# Fitting a helical minibinder to a tRNA-binding arm

How does a small protein grip a helical surface where leucines lie among threonines, arginines and acidic side chains? It has to cover the greasy patches while giving the polar groups beside them suitable partners. That is the problem posed by our target, the valyl-tRNA synthetase tRNA-binding arm domain-containing protein from Aphanomyces astaci.

The target sequence, possibly one domain of that protein: MVYVVWMPLRATANTSERLDAELSRLMKRLAKAEKTKASLDAKVADPLYTTRVPVEIQAQDAERIQDAAVEIATLTDSTTTLCTLKVQLTTKST

The starting binder, with 75 residues and two helices: SSESLSSSEAREIILNFIRQFKEKIEKRVSEYKKAVKKARKRGSKHPSRAIRKLKRLIKYEARQLRLLEELAEDV

Predicted complex (target, then binder):
């Protein structure tokens, strides 16, 4: 039986790849959250929205907009933070 | 500059980010616990939207913390 033992030294060489993979996941999630919020913002911007949409649905839409806004802020912060880490690992920082 | 970092230098950089993420997660867990306690006082059996949102955000941040911890160990 032949098997491969994973070596820690190769994990150091793979640090940028692992960060890029996580950044890719974050950016995809961020784009989805931004699209959801943009769609909701457009819906509520209709001049007839408050007249035509039931009040309970208006409350649900407001919660969904707030949820998307918080998710966007969290994902943006994480993306920025991991980008900063990636830069620091490729250049010495003081 | 194109100078390579030593494993020790890289680890110290990653540890600083781990500390930052742990502080952020602790604050969000505190918010989550407060939200759950408030819902329990009201007798609610189903998580509110606020509780589900906080749980989701903690899950994202915990995944990133786990990645950072693995990187620090592997460098």
């Amino acid at each position: 039986m032949v098997y491969v033992v994973w070596m820690p030294l190769r994990a150091t060489a793979n640090t940028s790849e692992r960060l890029d993979a996580e950044l890719s996941r974050l950016m995809k999630r961020l784009a989805k959250a931004e699209k959801t919020k943009a769609s909701l913002d457009a819906k509520v911007a209709d001049p007839l929205y408050t007249t035509r949409v039931p009040v309970e649905i208006q409350a649900q839409d407001a919660e969904r907009i707030q949820d998307a806004a918080v998710e966007i802020a969290t994902l943006t912060d994480s993306t920025t933070t991991l980008c900063t880490l990636k830069v620091q690992l490729t250049t010495k920082s003081t | 500059s194109s100078e390579s970092l030593s494993s020790s230098e890289a680890r110290e950089i990653i540890l600083n980010f781990i500390r930052q993420f742990k502080e952020k997660i602790e604050k969000r867990v505190s918010e989550y616990k407060k939200a759950v306690k408030k819902a329990r006082k009201r007798g609610s059996k189903h998580p509110s939207r606020a509780i589900r949102k906080l749980k989701r955000l903690i899950k994202y941040e915990a995944r990133q913390l786990r990645l950072l911890e693995e990187l620090a160990e592997d460098v």

All structures and effects on binding here are computational judgements of a predicted interface, not measurements. Every swap is in the binder, and each variant is built on and compared with the best so far, the working design.

## 1. Positions 9 and 13

What's the verdict on p.Glu9Gln with p.Ile13Leu? Neutral: predicted binding is about unchanged. Binder position 9 has no steady partner in either form. Further along the first helix, Leu13 keeps isoleucine's contacts with target Gln88 and Leu89 and adds Leu85, but binder Ile14 loses target Leu89 and binder Phe17 loses Gln88. The packing seems merely redistributed.

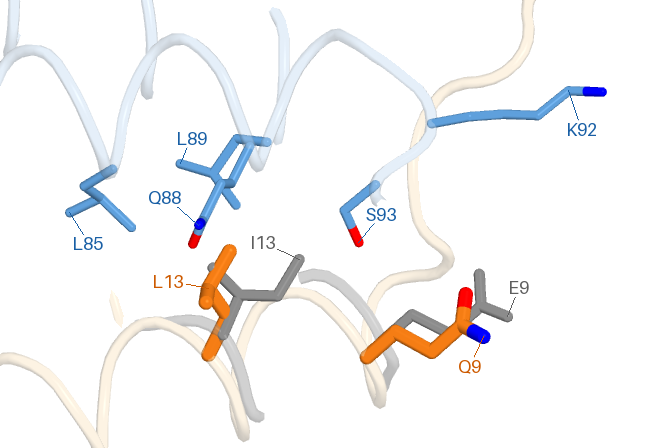
The p.Ile13Leu and p.Glu9Gln swaps near target Leu85, Gln88 and Leu89, with old side chains gray, new ones orange and target residues blue. The close-ups each come from a single predicted structure, whose polar contacts are dashed; the discussion ignores those that don't recur across predictions.

## 2. Positions 70 and 71

What is the net effect of p.Glu70Asp and p.Leu71Lys? Essentially none on predicted binding. In the second helix, the shorter acid still pairs with target Arg18. Lys71 gives up leucine's packing on target Arg18 and Leu19, keeps Thr15, reaches Leu89 and hydrogen-bonds to Ser16. Binder Asp74 loses its salt bridge while binder Leu67 picks up target Leu19, so gains may offset losses.

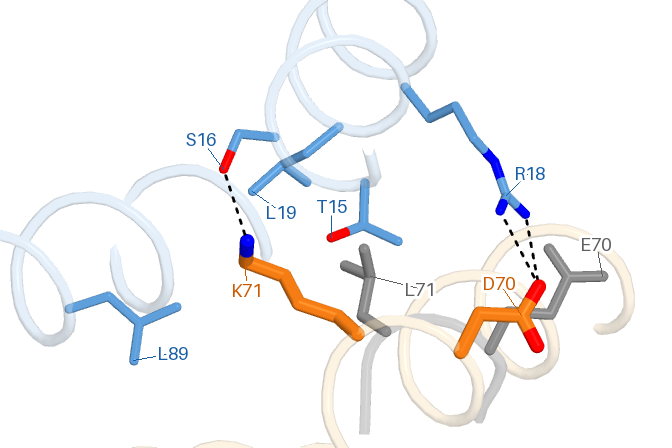
The p.Leu71Lys and p.Glu70Asp swaps beside target Thr15, Ser16, Arg18 and Leu19.

## 3. Positions 13 and 70

Do p.Ile13Val and p.Glu70Lys help, hurt or make no difference? They hurt predicted binding. The smaller valine retains target Leu89 but loses Gln88. Lysine replaces a salt bridge to target Arg18 with a glancing approach between like charges. Either change could be responsible.

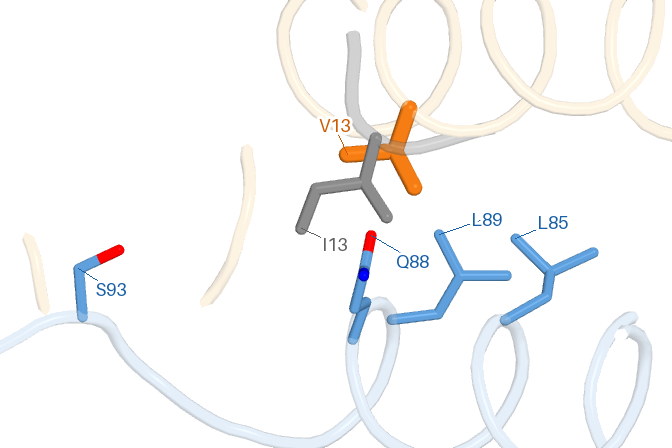
The p.Ile13Val swap near target Leu85, Gln88 and Leu89.

## 4. Positions 64, 68 and 71

How should we judge p.Gln64Met, p.Leu68Asn and p.Leu71Pro? Very unfavourably, with much weaker predicted binding. Binder Gln64 normally lies against target Glu22 and Leu26 and hydrogen-bonds to Ser78. Binder Leu68 grazes target Leu82 and Leu85, while Leu71 covers target Thr15, Arg18 and Leu19. The variant has no reliable placement, so its contacts are unknown. Proline, lacking a backbone NH, may disrupt the helix here, but it is not tested alone.

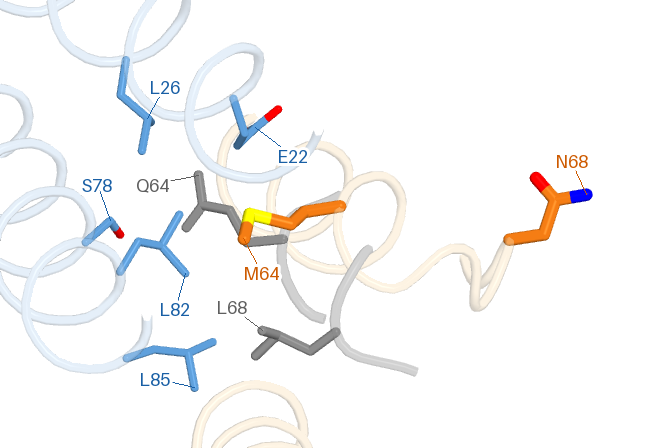
The p.Gln64Met and p.Leu68Asn swaps, laid onto the earlier design's pose, near target Glu22, Leu26, Ser78 and Leu82.

## 5. Positions 5 and 57

Where do p.Leu5Ile and p.Leu57Tyr leave binding? At a predicted net loss. In the binder's opening loop, isoleucine meets target Leu89 just as leucine does. In the second helix, Tyr57 keeps target Thr74 but trades Glu71 for Val70. The ring may fit awkwardly, though this small shift hardly explains the result.

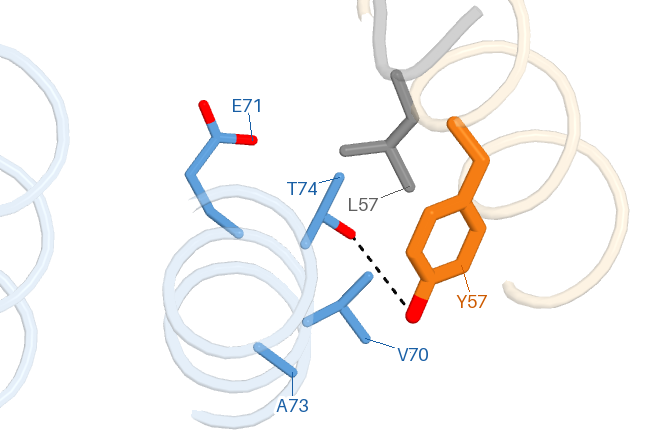
The p.Leu57Tyr swap beside target Val70, Glu71 and Thr74.

## 6. Positions 53 and 60

How would you rate p.Lys53Ser with p.Tyr60Ile? The pair helps predicted binding. Serine only brushes target Asp67, where lysine rests against it. Ile60 preserves tyrosine's packing on target Arg29 and Leu75, and binder Glu61 now reaches target Thr74. Smaller side chains may let the second helix settle better, though neither swap can claim the credit alone. Both enter the working design.

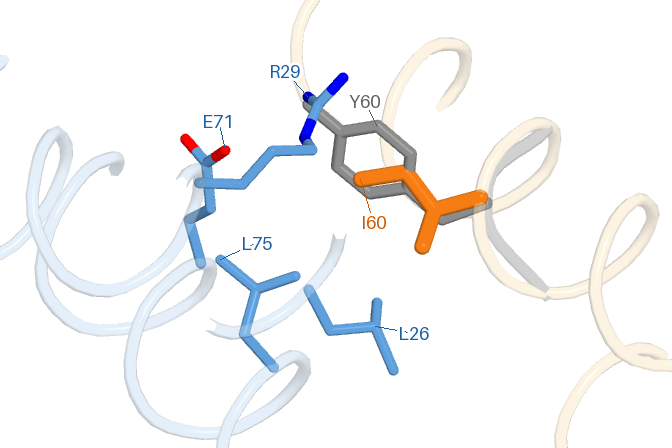
The p.Tyr60Ile swap among target Leu26, Arg29, Glu71 and Leu75.

## 7. Positions 17, 64 and 74

What's the verdict on p.Phe17Gln, p.Gln64Tyr and p.Asp74Glu? Strongly unfavourable for predicted binding. The Phe17 ring spans target Thr81, Thr84, Leu85 and Gln88, whereas glutamine keeps only Thr81, which binder Phe21 loses. Tyr64 meets target Leu82 but abandons Glu22, Leu26 and the Ser78 hydrogen bond. Glu74 still pairs with target Arg18. Thinner packing from both helices at once is a plausible cause.

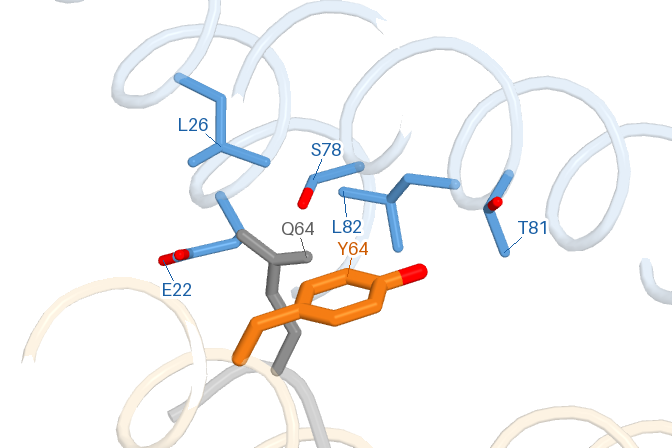
The p.Gln64Tyr swap near target Glu22, Leu26, Ser78 and Leu82.

## 8. Positions 3 and 57

What do p.Glu3Leu and p.Leu57Ser do overall? They have no real effect on predicted binding. Binder position 3 only skims the target's tail either way. Ser57 loses target Glu71 but hydrogen-bonds to Thr74, as binder Arg28 stops doing so. Binder Arg56 and Ile60 move onto target Glu71 and Thr74 respectively, perhaps covering for the missing leucine.

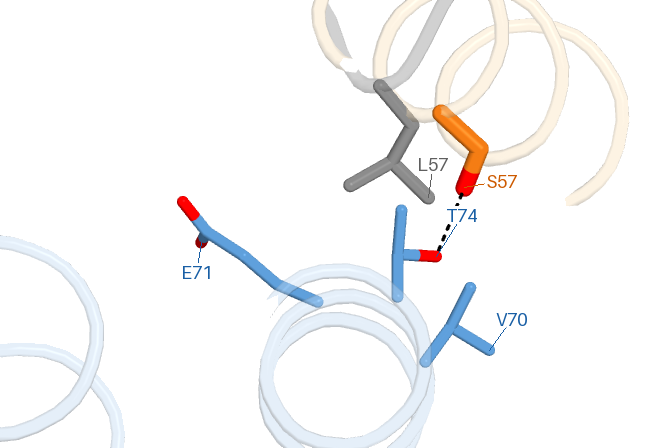
The p.Leu57Ser swap beside target Val70, Glu71 and Thr74.

## 9. Positions 10, 60 and 73

Are p.Ala10Lys, p.Ile60Pro and p.Glu73Asp helpful, harmful or neutral? Neutral, by prediction. Lys10 lays its long chain on target Leu89, which alanine scarcely reaches. Pro60 keeps target Arg29 but loses Leu75. Asp73 grazes target Arg10, where glutamate has no steady contact, and binder Glu70 gains a salt bridge to that arginine. A helical proline is evidently not always ruinous, although its companions may mask a cost.

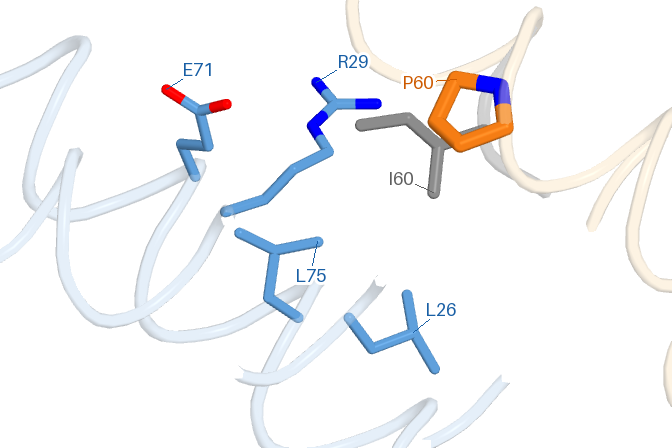
The p.Ile60Pro swap near target Leu26, Arg29 and Leu75.

## 10. Positions 50, 57 and 73

What should we make of p.Ala50Ile, p.Leu57Gln and p.Glu73Gln? Predicted binding stays about level. Binder positions 50 and 73 lack steady partners before and after. Gln57 exchanges target Glu71 for Val70 and takes over the hydrogen bond to Thr74 from binder Arg28. As with serine, a polar side chain here seems able to satisfy the threonine's hydroxyl.

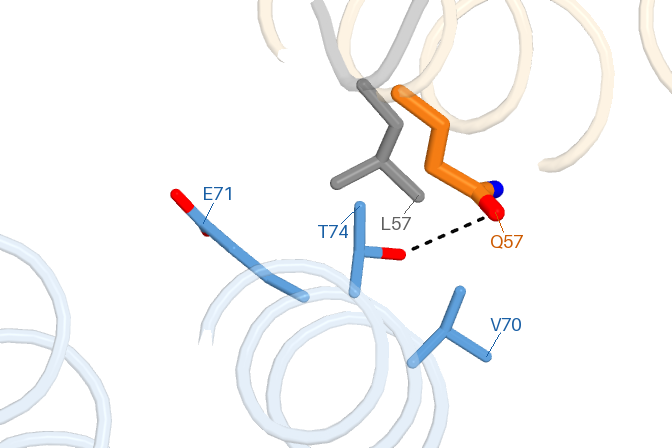
The p.Leu57Gln swap beside target Val70, Glu71 and Thr74.

## 11. Positions 24 and 71

What is the net effect of p.Lys24Arg with p.Leu71Lys? A large loss in predicted binding. Arg24 maintains the first helix's salt bridge to target Asp77 and adds a hydrogen bond to Thr81. Lys71 again exchanges target Arg18 and Leu19 for a hydrogen bond to Ser16. Binder Asp74 loses its salt bridge, and binder Ile60 loses target Leu75. Lys71 is tolerated in variant 2, so the difference may lie in Arg24, the absence of Asp70 or the changed working design.

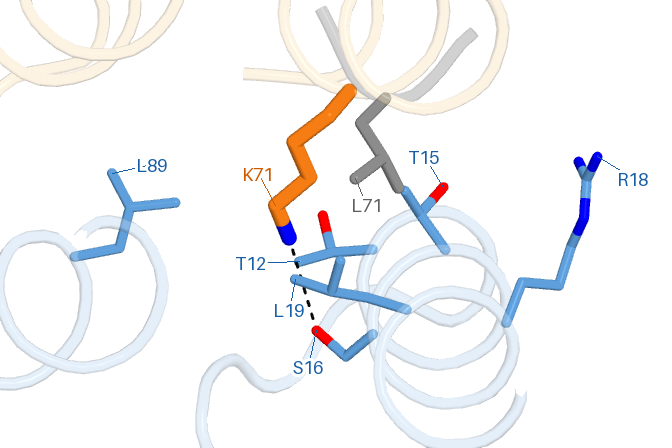
The p.Leu71Lys swap among target Thr15, Ser16, Arg18 and Leu19.

## 12. Positions 5, 17 and 70

Do p.Leu5Ala, p.Phe17Met and p.Glu70Ala help or hurt? They badly hurt predicted binding. Ala5 no longer reaches target Leu89 or Lys92. Met17 keeps target Thr81, Thr84 and Leu85 but lets go of Gln88, and Ala70 cannot form a salt bridge with target Arg18. The losses fall in separate places and may add up.

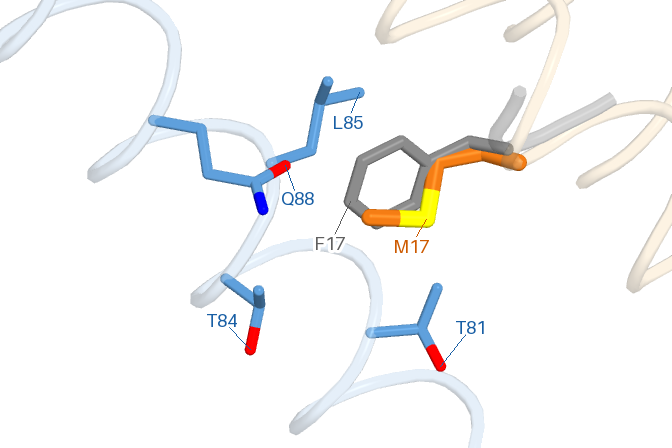
The p.Phe17Met swap beside target Thr81, Thr84, Leu85 and Gln88.

## 13. Positions 57, 70 and 71

What's the verdict on p.Leu57Ile, p.Glu70Asp and p.Leu71Phe? Highly unfavourable, with binding predicted to be far weaker. Ile57 shifts from target Glu71 to Val70 while keeping Thr74. Asp70 holds the salt bridge to target Arg18, and Phe71 meets the same target residues as leucine: Thr15, Arg18 and Leu19. These contacts do not explain the drop, and touching the same partners need not mean fitting equally well.

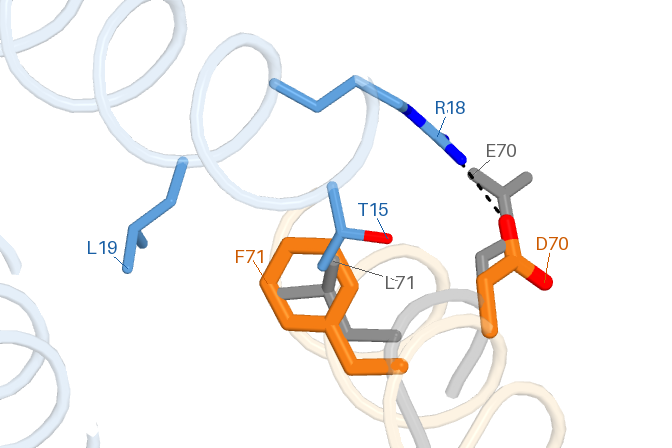
The p.Leu71Phe and p.Glu70Asp swaps next to target Thr15, Arg18 and Leu19.

## 14. Positions 2 and 10

Where does binding end up with p.Ser2Trp and p.Ala10Val? About where it begins, by prediction. Tryptophan in the opening loop only brushes target Lys92, like the serine it replaces. Val10 gains a firmer contact with target Leu89, but binder Ile14 loses its own, suggesting one hydrophobic partner simply replaces another.

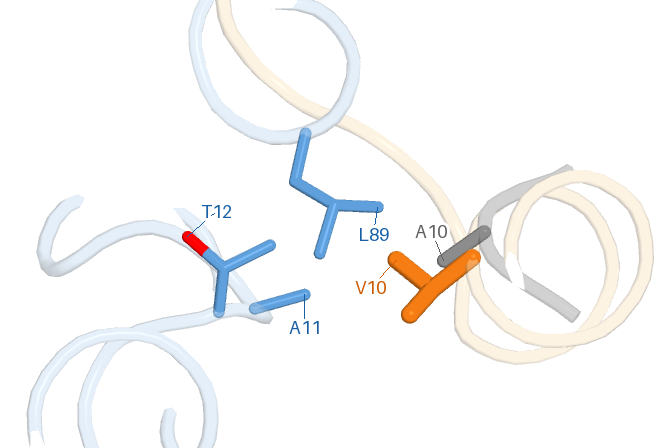
The p.Ala10Val swap near target Ala11, Thr12 and Leu89.

## 15. Positions 5, 10 and 64

How do p.Leu5Pro, p.Ala10Lys and p.Gln64Ile rate? They help predicted binding. Pro5 adds target Thr90 and Thr91 to leucine's partners, Leu89 and Lys92, and binder Glu3 forms a backbone-to-backbone hydrogen bond with target Lys92. Proline may steady the loop. Lys10 again rests on target Leu89.

Ile64 gives up the hydrogen bond to target Ser78 but keeps Glu22 and Leu26 and adds Leu82, placing a hydrophobic side chain between target leucines. The contributions cannot be separated, and all three swaps join the working design.

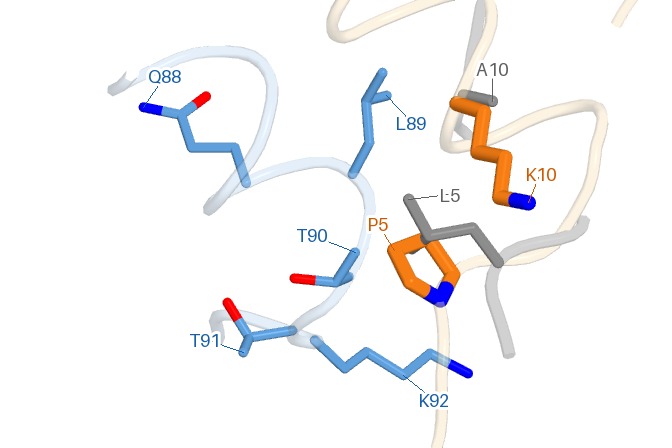
The p.Leu5Pro and p.Ala10Lys swaps beside target Gln88 through Lys92.

## 16. Positions 3 and 17

How should we judge p.Glu3Leu with p.Phe17Thr? As neutral for predicted binding. Leu3 loses the backbone hydrogen bond to target Lys92 and merely skims the tail. Of phenylalanine's broad patch, Thr17 retains only target Leu85, while binder Arg28 gains packing on target Thr74. The contacts hardly explain this tolerance, which warns against blaming position 17 alone for variants 7 and 12.

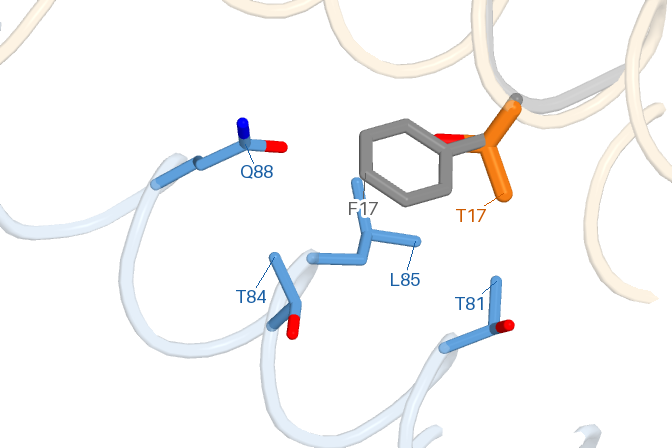
The p.Phe17Thr swap beside target Thr81, Thr84, Leu85 and Gln88.

## 17. Positions 10 and 63

What is the net effect of p.Lys10Glu and p.Arg63Met? A loss in predicted binding. Glu10 stays on target Leu89 and hydrogen-bonds to Thr12, but binder Pro5 loses target Leu89 and Thr90, and binder Glu3 loses its backbone bond. Binder Arg63 forms a salt bridge with target Glu22 and lies against Arg25 despite their like charges, whereas methionine makes no steady contact. The lost ion pair, the loosened loop or both may be responsible.

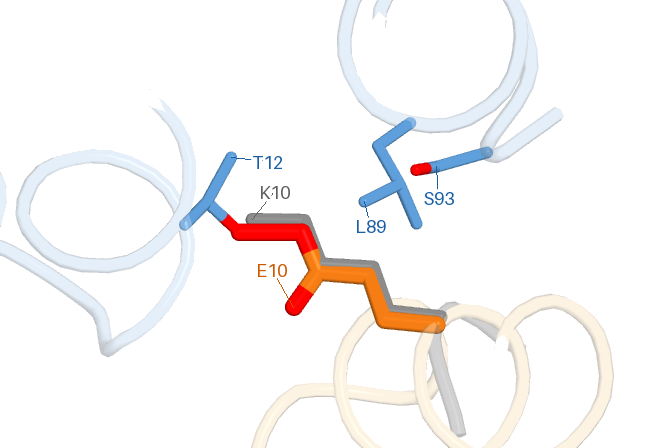
The p.Lys10Glu swap near target Thr12, Leu89 and Ser93.

## 18. Positions 2 and 61

Do p.Ser2Asn and p.Glu61Asp help, hurt or do neither? Neither, according to the prediction. Binder position 2 has no steady partner in either form. The shorter Asp61 withdraws from target Thr74 to a faint touch, and binder Arg28 packs there instead, perhaps compensating. Binder Phe21 also loses target Ser78 and Thr81, with little apparent cost.

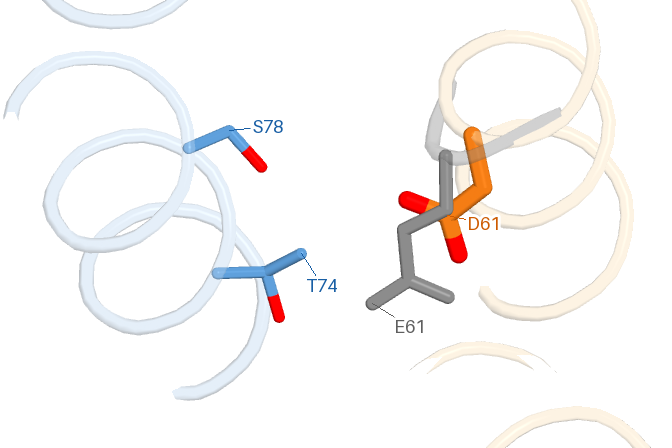
The p.Glu61Asp swap near target Thr74 and Ser78.

## The resulting design

The best design is variant 15, carrying p.Leu5Pro, p.Ala10Lys, p.Lys53Ser, p.Tyr60Ile and p.Gln64Ile. It is predicted to bind better than the starting design, with a confidently modelled interface.

Its sequence: SSESPSSSEKREIILNFIRQFKEKIEKRVSEYKKAVKKARKRGSKHPSRAIRSLKRLIKIEARILRLLEELAEDV

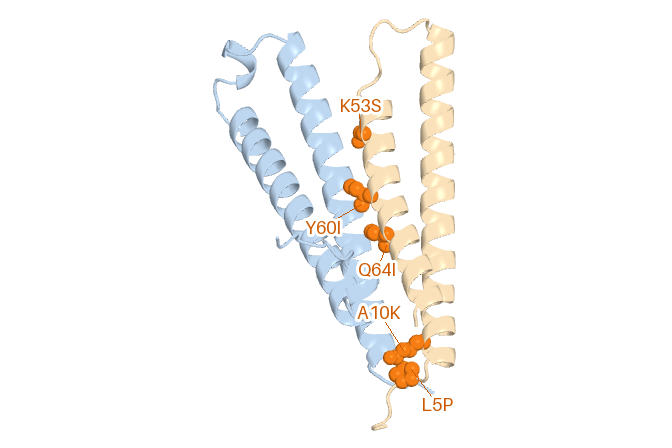
The whole final complex, with the target pale blue, the binder pale orange and side chains that differ from the start as orange spheres.

## What does this target want?

Since swaps always come in groups, each preference is an inference. Along the binder's second helix, the predictions favour medium-sized aliphatic side chains: Ile60 on target Arg29 and Leu75, Ile64 between target Leu26 and Leu82, and Leu71 on target Thr15, Arg18 and Leu19. Binder position 57 accepts leucine, or serine or glutamine hydrogen-bonding to target Thr74.

At the other end, they favour covering target Leu89 with binder Pro5, Lys10, Ile13 and Ile14. Binder Phe17 and Phe21 extend that packing along the target helix, though the ring at 17 appears replaceable in the final setting.

Around this core, they favour complementary charges: binder acids at 70, 73 and 74 facing target Arg10 and Arg18, binder Arg63 facing target Glu22, and binder Lys24 facing target Asp77.

What is best avoided? Aromatic rings at binder positions 57, 64 and 71, proline at 71, and loss of the acid at 70 or the arginine at 63 all occur only in variants predicted to bind more weakly.